Changes to a nanobody against a Bacillus MinD family ATPase domain protein

The target is a MinD family ATPase domain protein from Bacillus: MGGFQLEDDIVGYFKQVERYDYIIIDLDKKFFYMEVVQLKTNITSLKISLNLDKDETIIAGNVKQYDPSRLESLIQSFKHTAQTCLEHNLRSPEELFTFWKGN

The starting nanobody, numbered sequentially like the target: EVQLVESGGGLVKPGGSLRLSCAASGFTFSDYSMFWFRQAPGKEREFVSAITTGGSTNYADSVKGRFTISRDNAKNSLYLQMNSLRAEDTAVYYCVTLMVIDDELEDYWGQGTLVTVSS

Modelled complex:
């Protein structure tokens, strides 16, 4: 299971609206793939891949529905997560989540 | 031409088991991560499981502990062992891969195999 996006639904309250599914962590290819899934509809709104050997980020999906600064923050977070996986030899989403809980 | 052909679907009672297979051709199978997705009637396609080129696996929370993904690169084949099946697992199951072609993500999907879990 991936990360979550929080949003105010009512004044002063937070509601989870999106989930981040880290689907592929491939250290041998330095290839990483995640999806952003809308919780209300279960529709994948973004697909993001990283190839760290090629310095390549590819984004597909409903890009225009996202505020540009929020999209940039998500991409940078994913790049940081991918680098963490490389540095700590985390080969699966489960290992990544275990790492996050202990650090 | 990328081809993914699923088989092994059928009708099974709750608590039962099925093993799905996917025969892959038209690409270097061992170079690509492979996926199972499913689509229940009236719902969007849903991630089930993935396996990397190195054999690392990932599962949706709803299937963890019940489903096992595996691959045999020598046979260009992907498998999904499904145990402790529930009515909620009823769906068309798809074998999927992702490729980057001309700087775009391309999904390749099989035609699917139907799994029905019913009393």

Every structure and outcome here comes from comparing computed predictions, and none is measured.

The first variant is D31G+E104D, and the short version is that predicted binding is far worse. In the starting binder, Asp31 of CDR1 forms a salt bridge with target Lys29, while Glu104 of CDR3 only grazes target Ile58. The variant has no reliable pose. The missing bridge is the likelier cause, though the two changes cannot be separated.

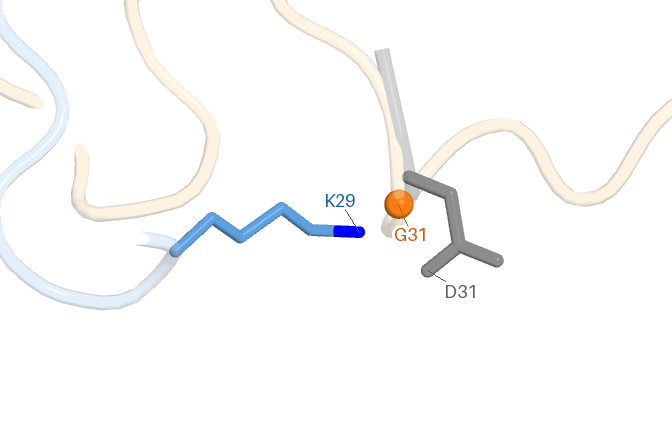
D31G near target Lys29, with the old side chain gray, the new residue orange and the target blue. These views use one predicted model apiece and draw its polar contacts as dashes; the text goes by what most predictions agree on, which may be fewer bonds.

D31A+N58I is predicted to be strongly unfavorable for binding, and leaves the binder's placement uncertain. Besides removing the Asp31 charge, it replaces Asn58 of CDR2, which hydrogen bonds to the backbone of target Ile23 and rests against target Pro93. An isoleucine side chain cannot make that bond.

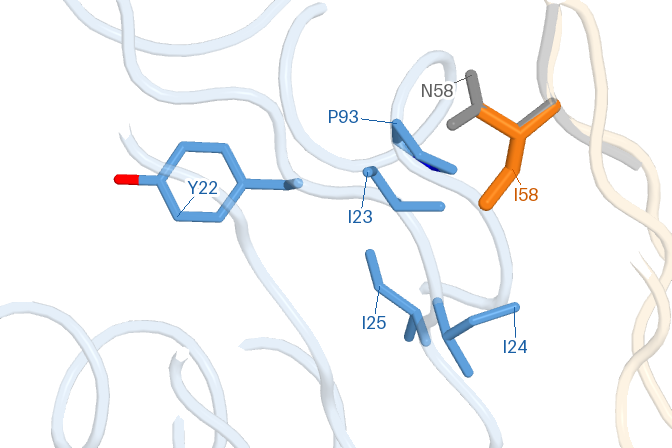
N58I with target Tyr22, Ile23 and Pro93.

With D107R, modelled target engagement falls far below that of the incumbent, still the starting design. Asp107 of CDR3 pairs with target Lys47. Arginine would put two positive charges together, which may be why no dependable pose emerges.

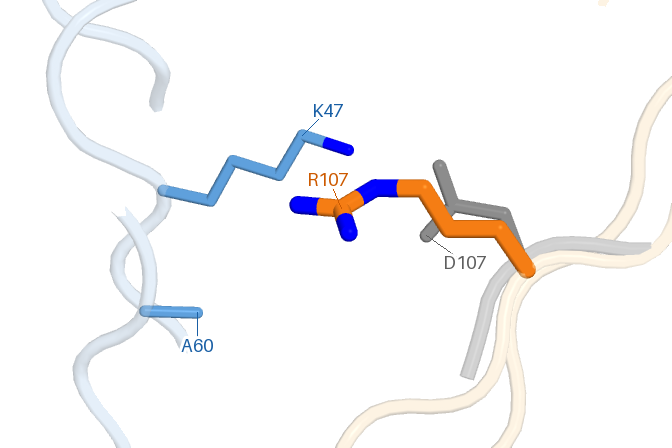
D107R with target Lys47 and Ala60.

Computationally, the binder carrying D31K binds much less favorably than the incumbent and finds no settled position. This isolates position 31, where lysine presumably turns the attraction to target Lys29 into repulsion.

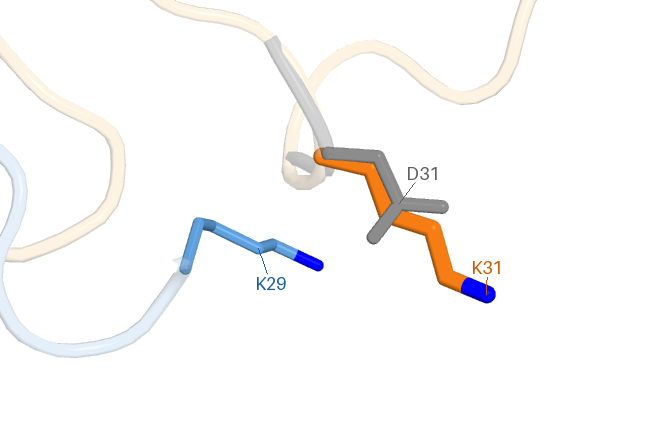
D31K beside target Lys29.

With L98I+D103G in place, the binder is expected to bind better, and this variant becomes the incumbent. Both changes lie in CDR3. Ile98 keeps leucine's contact with target Tyr33. Asp103 sat close to another acid, target Glu56, whereas glycine just brushes target Ile58. Relief of that repulsion is a reasonable explanation, but neither change is tested alone. Elsewhere, the binder's framework Arg45 gains a salt bridge to target Glu35 while nearing the like charge of target Lys47, and binder Ser56 settles against target Arg91.

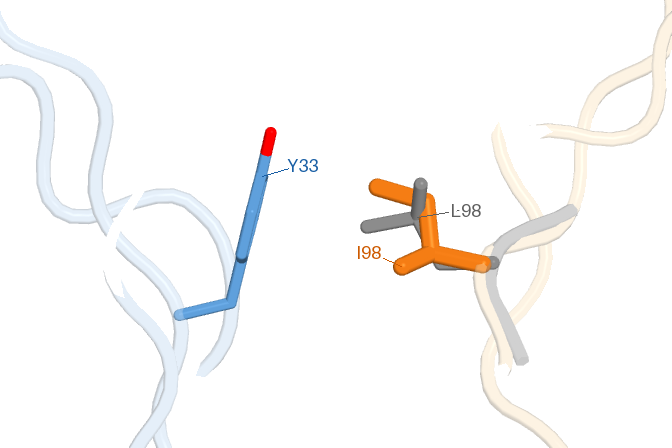
L98I against target Tyr33.

For D31R+F35R, the prediction in short is much weaker binding, with no trustworthy pose. Phe35 of CDR1 lies on a hydrophobic patch formed by target Ile23, Ile24 and Tyr33. One arginine would bring charge into that patch and the other would face target Lys29, so either could be responsible.

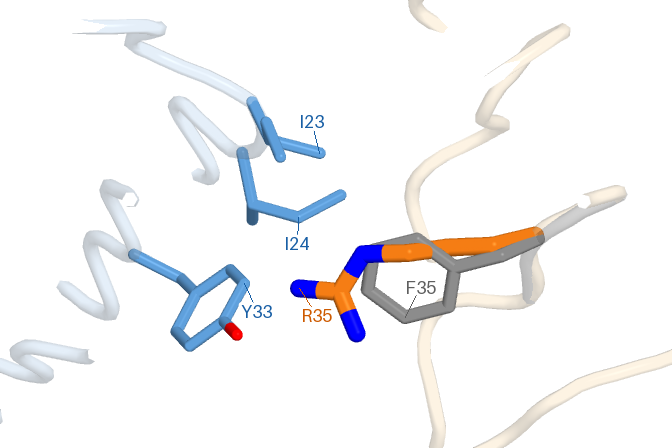
F35R with target Ile23, Ile24 and Tyr33.

L105I is unfavorable for predicted binding and is dropped. Leu105 of CDR3 touches target Lys47, Ile58 and Ala60. The beta-branched isoleucine leaves Ala60 and adds target Tyr33, Ile48 and Ser49. Meanwhile binder Val100 reaches target Phe31, binder Arg45 is no longer near target Lys47, and binder Phe35 loses target Tyr33. Ile105 and Phe35 may compete for that tyrosine, but the contacts do not clearly explain the decline.

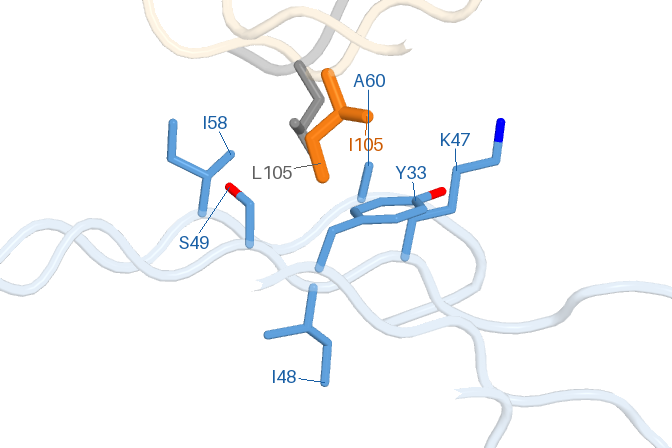
L105I among target Tyr33, Lys47, Ser49, Ile58 and Ala60.

The computed effect of T52N+I101L+D107L is sharply reduced engagement, without a well-defined complex. In the incumbent, Thr52 of CDR2 lies against target Ile24 and Asp26, and Ile101 of CDR3 makes no lasting contact. Leucine at 107 cannot form the salt bridge to target Lys47, a probable cost, though the other changes may contribute.

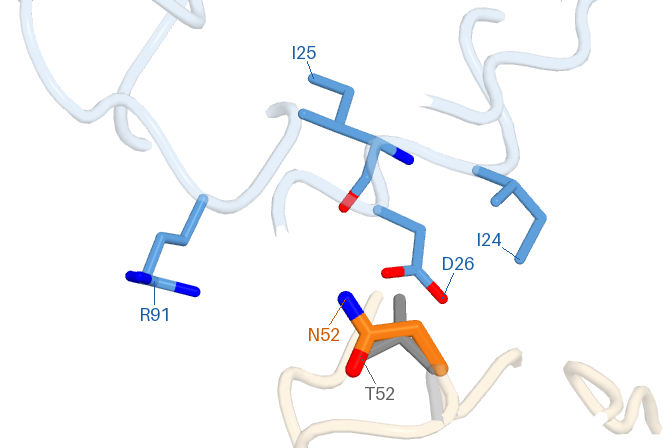
T52N with target Ile24, Asp26 and Arg91.

In the computed comparison, N58I+V100H binds far less favorably than the incumbent and cannot be placed reliably. The binder gives up the Asn58 amide that suits the target backbone, and Val100 of CDR3, which leans on target Ile58, becomes larger and more polar. Either could disturb the fit.

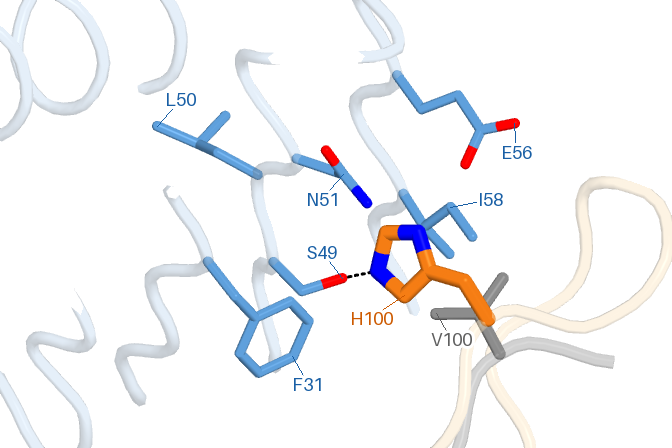
V100H with target Phe31, Ser49, Glu56 and Ile58.

Once D107N is in place, the binder is expected to bind far worse, and its pose is unresolved. Asparagine keeps roughly the size of aspartate and can still hydrogen bond, but it is neutral. That points to the negative charge itself as what matters opposite target Lys47.

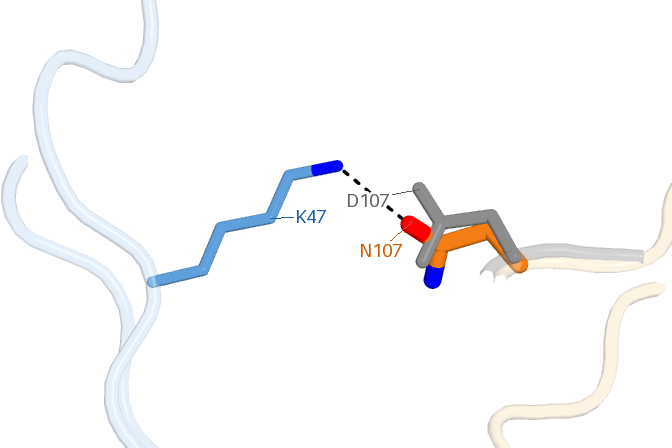
D107N beside target Lys47.

The short version for T53R is a steep fall in predicted binding, with no convincing pose. Thr53 of CDR2 hydrogen bonds to target Asp26 through both backbone and side chain, and touches target Lys29. Arginine might seem a good partner for Asp26, but it removes the hydroxyl and probably crowds a positive charge against Lys29.

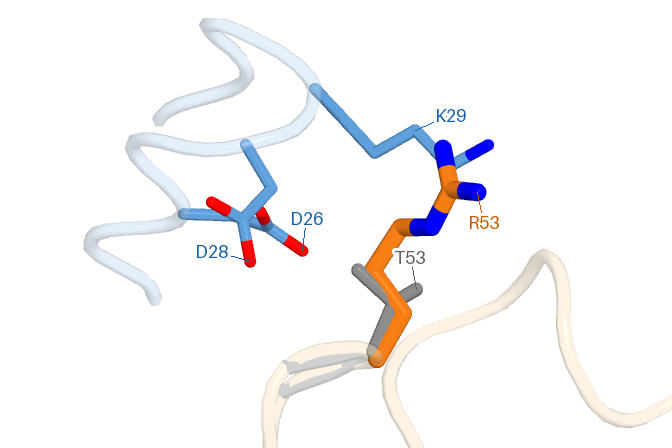
T53R with target Asp26, Asp28 and Lys29.

N58G+D107T is highly unfavorable for modelled binding, and no firm arrangement appears. Glycine strips away the side chain that meets target Ile23 and Pro93, and threonine offers target Lys47 no countercharge. Given D107N, the lost charge alone might be enough.

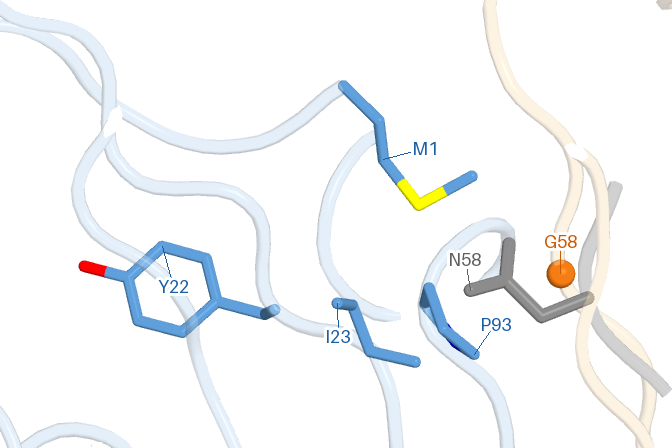
N58G with target Met1, Tyr22, Ile23 and Pro93.

With N58A+G103F, predicted engagement is greatly reduced relative to the incumbent, though here there is a pose to inspect. Binder Ala58 still touches target Pro93 but loses the hydrogen bond to target Ile23, and binder Phe103 lays its ring against the charged target Glu56. The binder also loses the Arg45 bridge to target Glu35 and the Thr53 backbone bond to target Asp26, which suggests a shift extending beyond the changed sites.

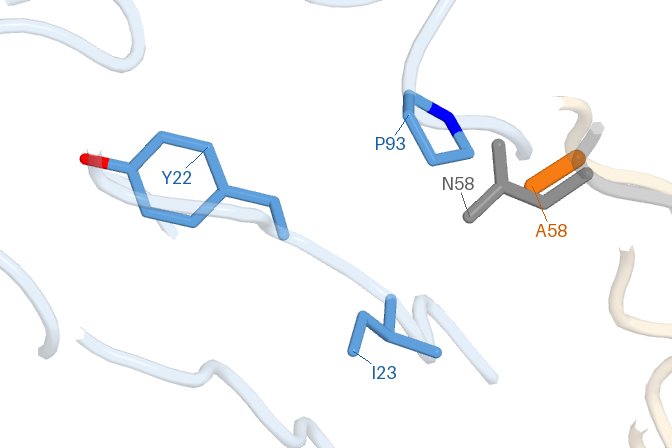
N58A with target Tyr22, Ile23 and Pro93.

Computationally, the binder carrying T52N+N58I+V100H binds much less well, with no dependable placement. It alters the CDR2 residues that meet target Ile23, Ile24 and Asp26, along with the CDR3 contact to target Ile58. These changes have appeared only in combinations, so their separate costs remain unknown.

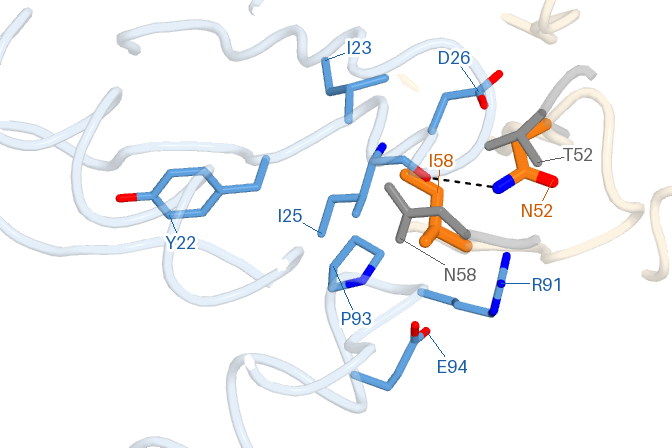
T52N+N58I with target Ile23, Asp26, Arg91 and Pro93.

With S56E+N58Y in place, the binder is predicted to hold the target far more weakly, and its position is uncertain. Ser56 of CDR2 rests on target Arg91 and hydrogen bonds to its backbone. Glutamate could in principle pair with that arginine, but both new side chains may be too long for sites where the binder approaches the target backbone.

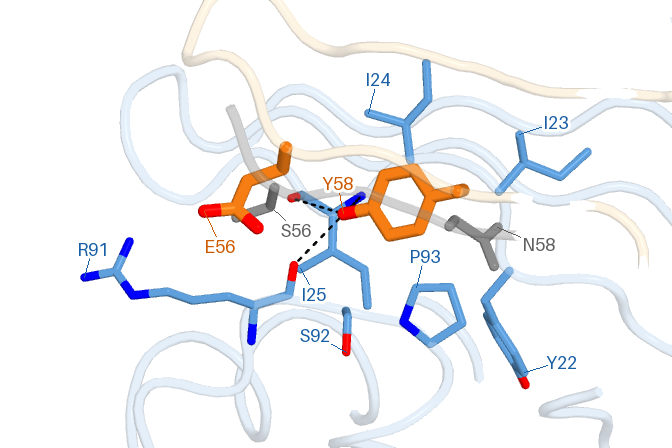
S56E+N58Y with target Ile23, Arg91, Ser92 and Pro93.

For F35D+E104V, the forecast in brief is far worse binding, again without a credible pose. Binder Glu104 has only a glancing contact with target Ile58, so suspicion falls more on Asp35, which would set a carboxylate against target Ile23, Ile24 and Tyr33. The paired changes leave this unproven.

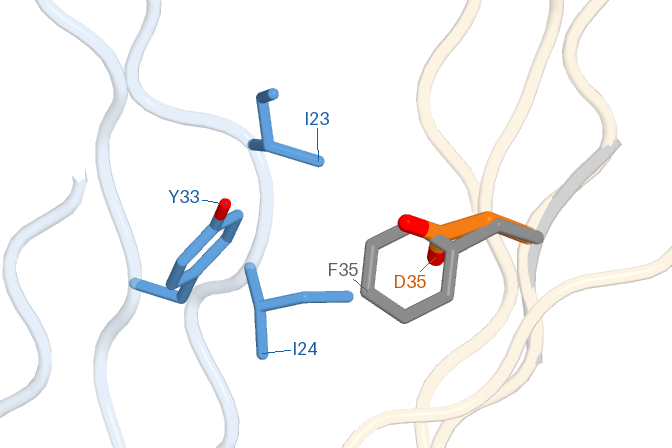
F35D with target Ile23, Ile24 and Tyr33.

D107E is strongly favorable for predicted binding, and joins L98I+D103G in the incumbent. Binder Glu107 keeps the salt bridge to target Lys47 and now also packs against that residue. The extra methylene probably lets the same charge reach its partner more comfortably.

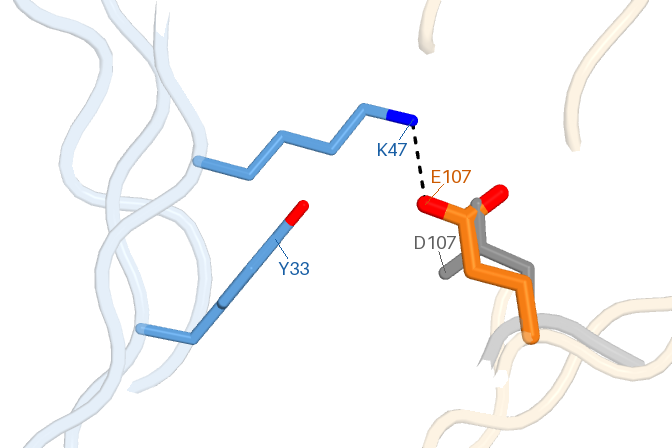
D107E with target Tyr33 and Lys47.

The modelled effect of F35G+T52A+L105I is improved engagement over the incumbent, and all three changes are kept. Binder Gly35 gives up the hydrophobic patch, and Ala52 keeps target Asp26 but loses target Ile24. Where Leu105 touched target Lys47 and Ile58, isoleucine also reaches target Tyr33, Ile48 and Ser49. Binder Val100 moves from target Ile58 to Phe31, and binder Glu107 comes near the like charge of target Glu35. Since L105I alone was worse, context evidently matters. Removing Phe35 may make room for Ile105 at the tyrosine, although Ala52 and Glu107 also differ from that earlier variant.

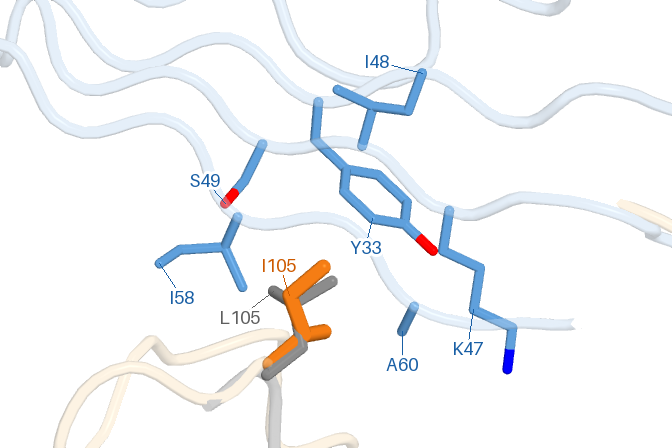
L105I among target Tyr33, Lys47, Ile48, Ser49 and Ile58.

The best design overall carries F35G+T52A+L98I+D103G+L105I+D107E and is predicted to bind far better than the start, in a well-defined pose: EVQLVESGGGLVKPGGSLRLSCAASGFTFSDYSMGWFRQAPGKEREFVSAIATGGSTNYADSVKGRFTISRDNAKNSLYLQMNSLRAEDTAVYYCVTIMVIDGEIEEYWGQGTLVTVSS

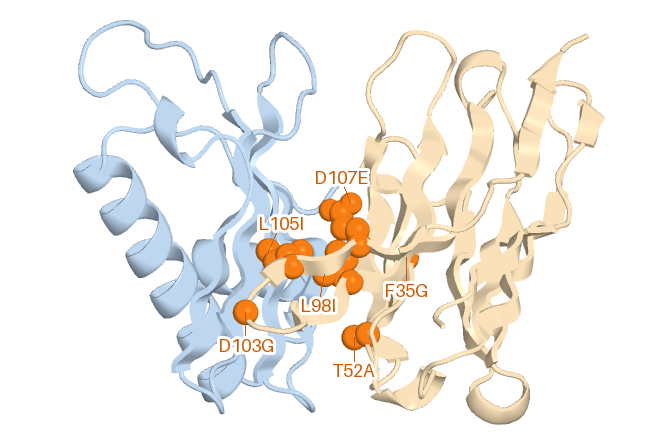
The final complex, with the target pale blue, the binder pale orange and side chains that differ from the start as orange spheres.

The predictions favor a binder with acids opposite the target's lysines: Asp31 for Lys29 and, for Lys47, glutamate in preference to aspartate at 107. In CDR2 they favor keeping small polar residues, with Thr53 bonding to target Asp26, Ser56 to the backbone of target Arg91, and Asn58 to the backbone of target Tyr22 and Ile23, although 56 and 58 were changed only in combinations. Branched hydrophobic residues in CDR3, Ile98, Val100 and Ile105, cover the target strands around Phe31, Tyr33 and Ile58, with Ile105 favored only in the company of Gly35, Ala52 and Glu107. The framework adds Arg45 against target Glu35 and Phe47 on target Ile23. The predictions argue against a positive charge at binder positions 31, 53 or 107, and against a neutral residue at 107. More tentatively, they disfavor either charge at 35, replacing Asn58, and an acidic or bulky residue at 103 beside target Glu56.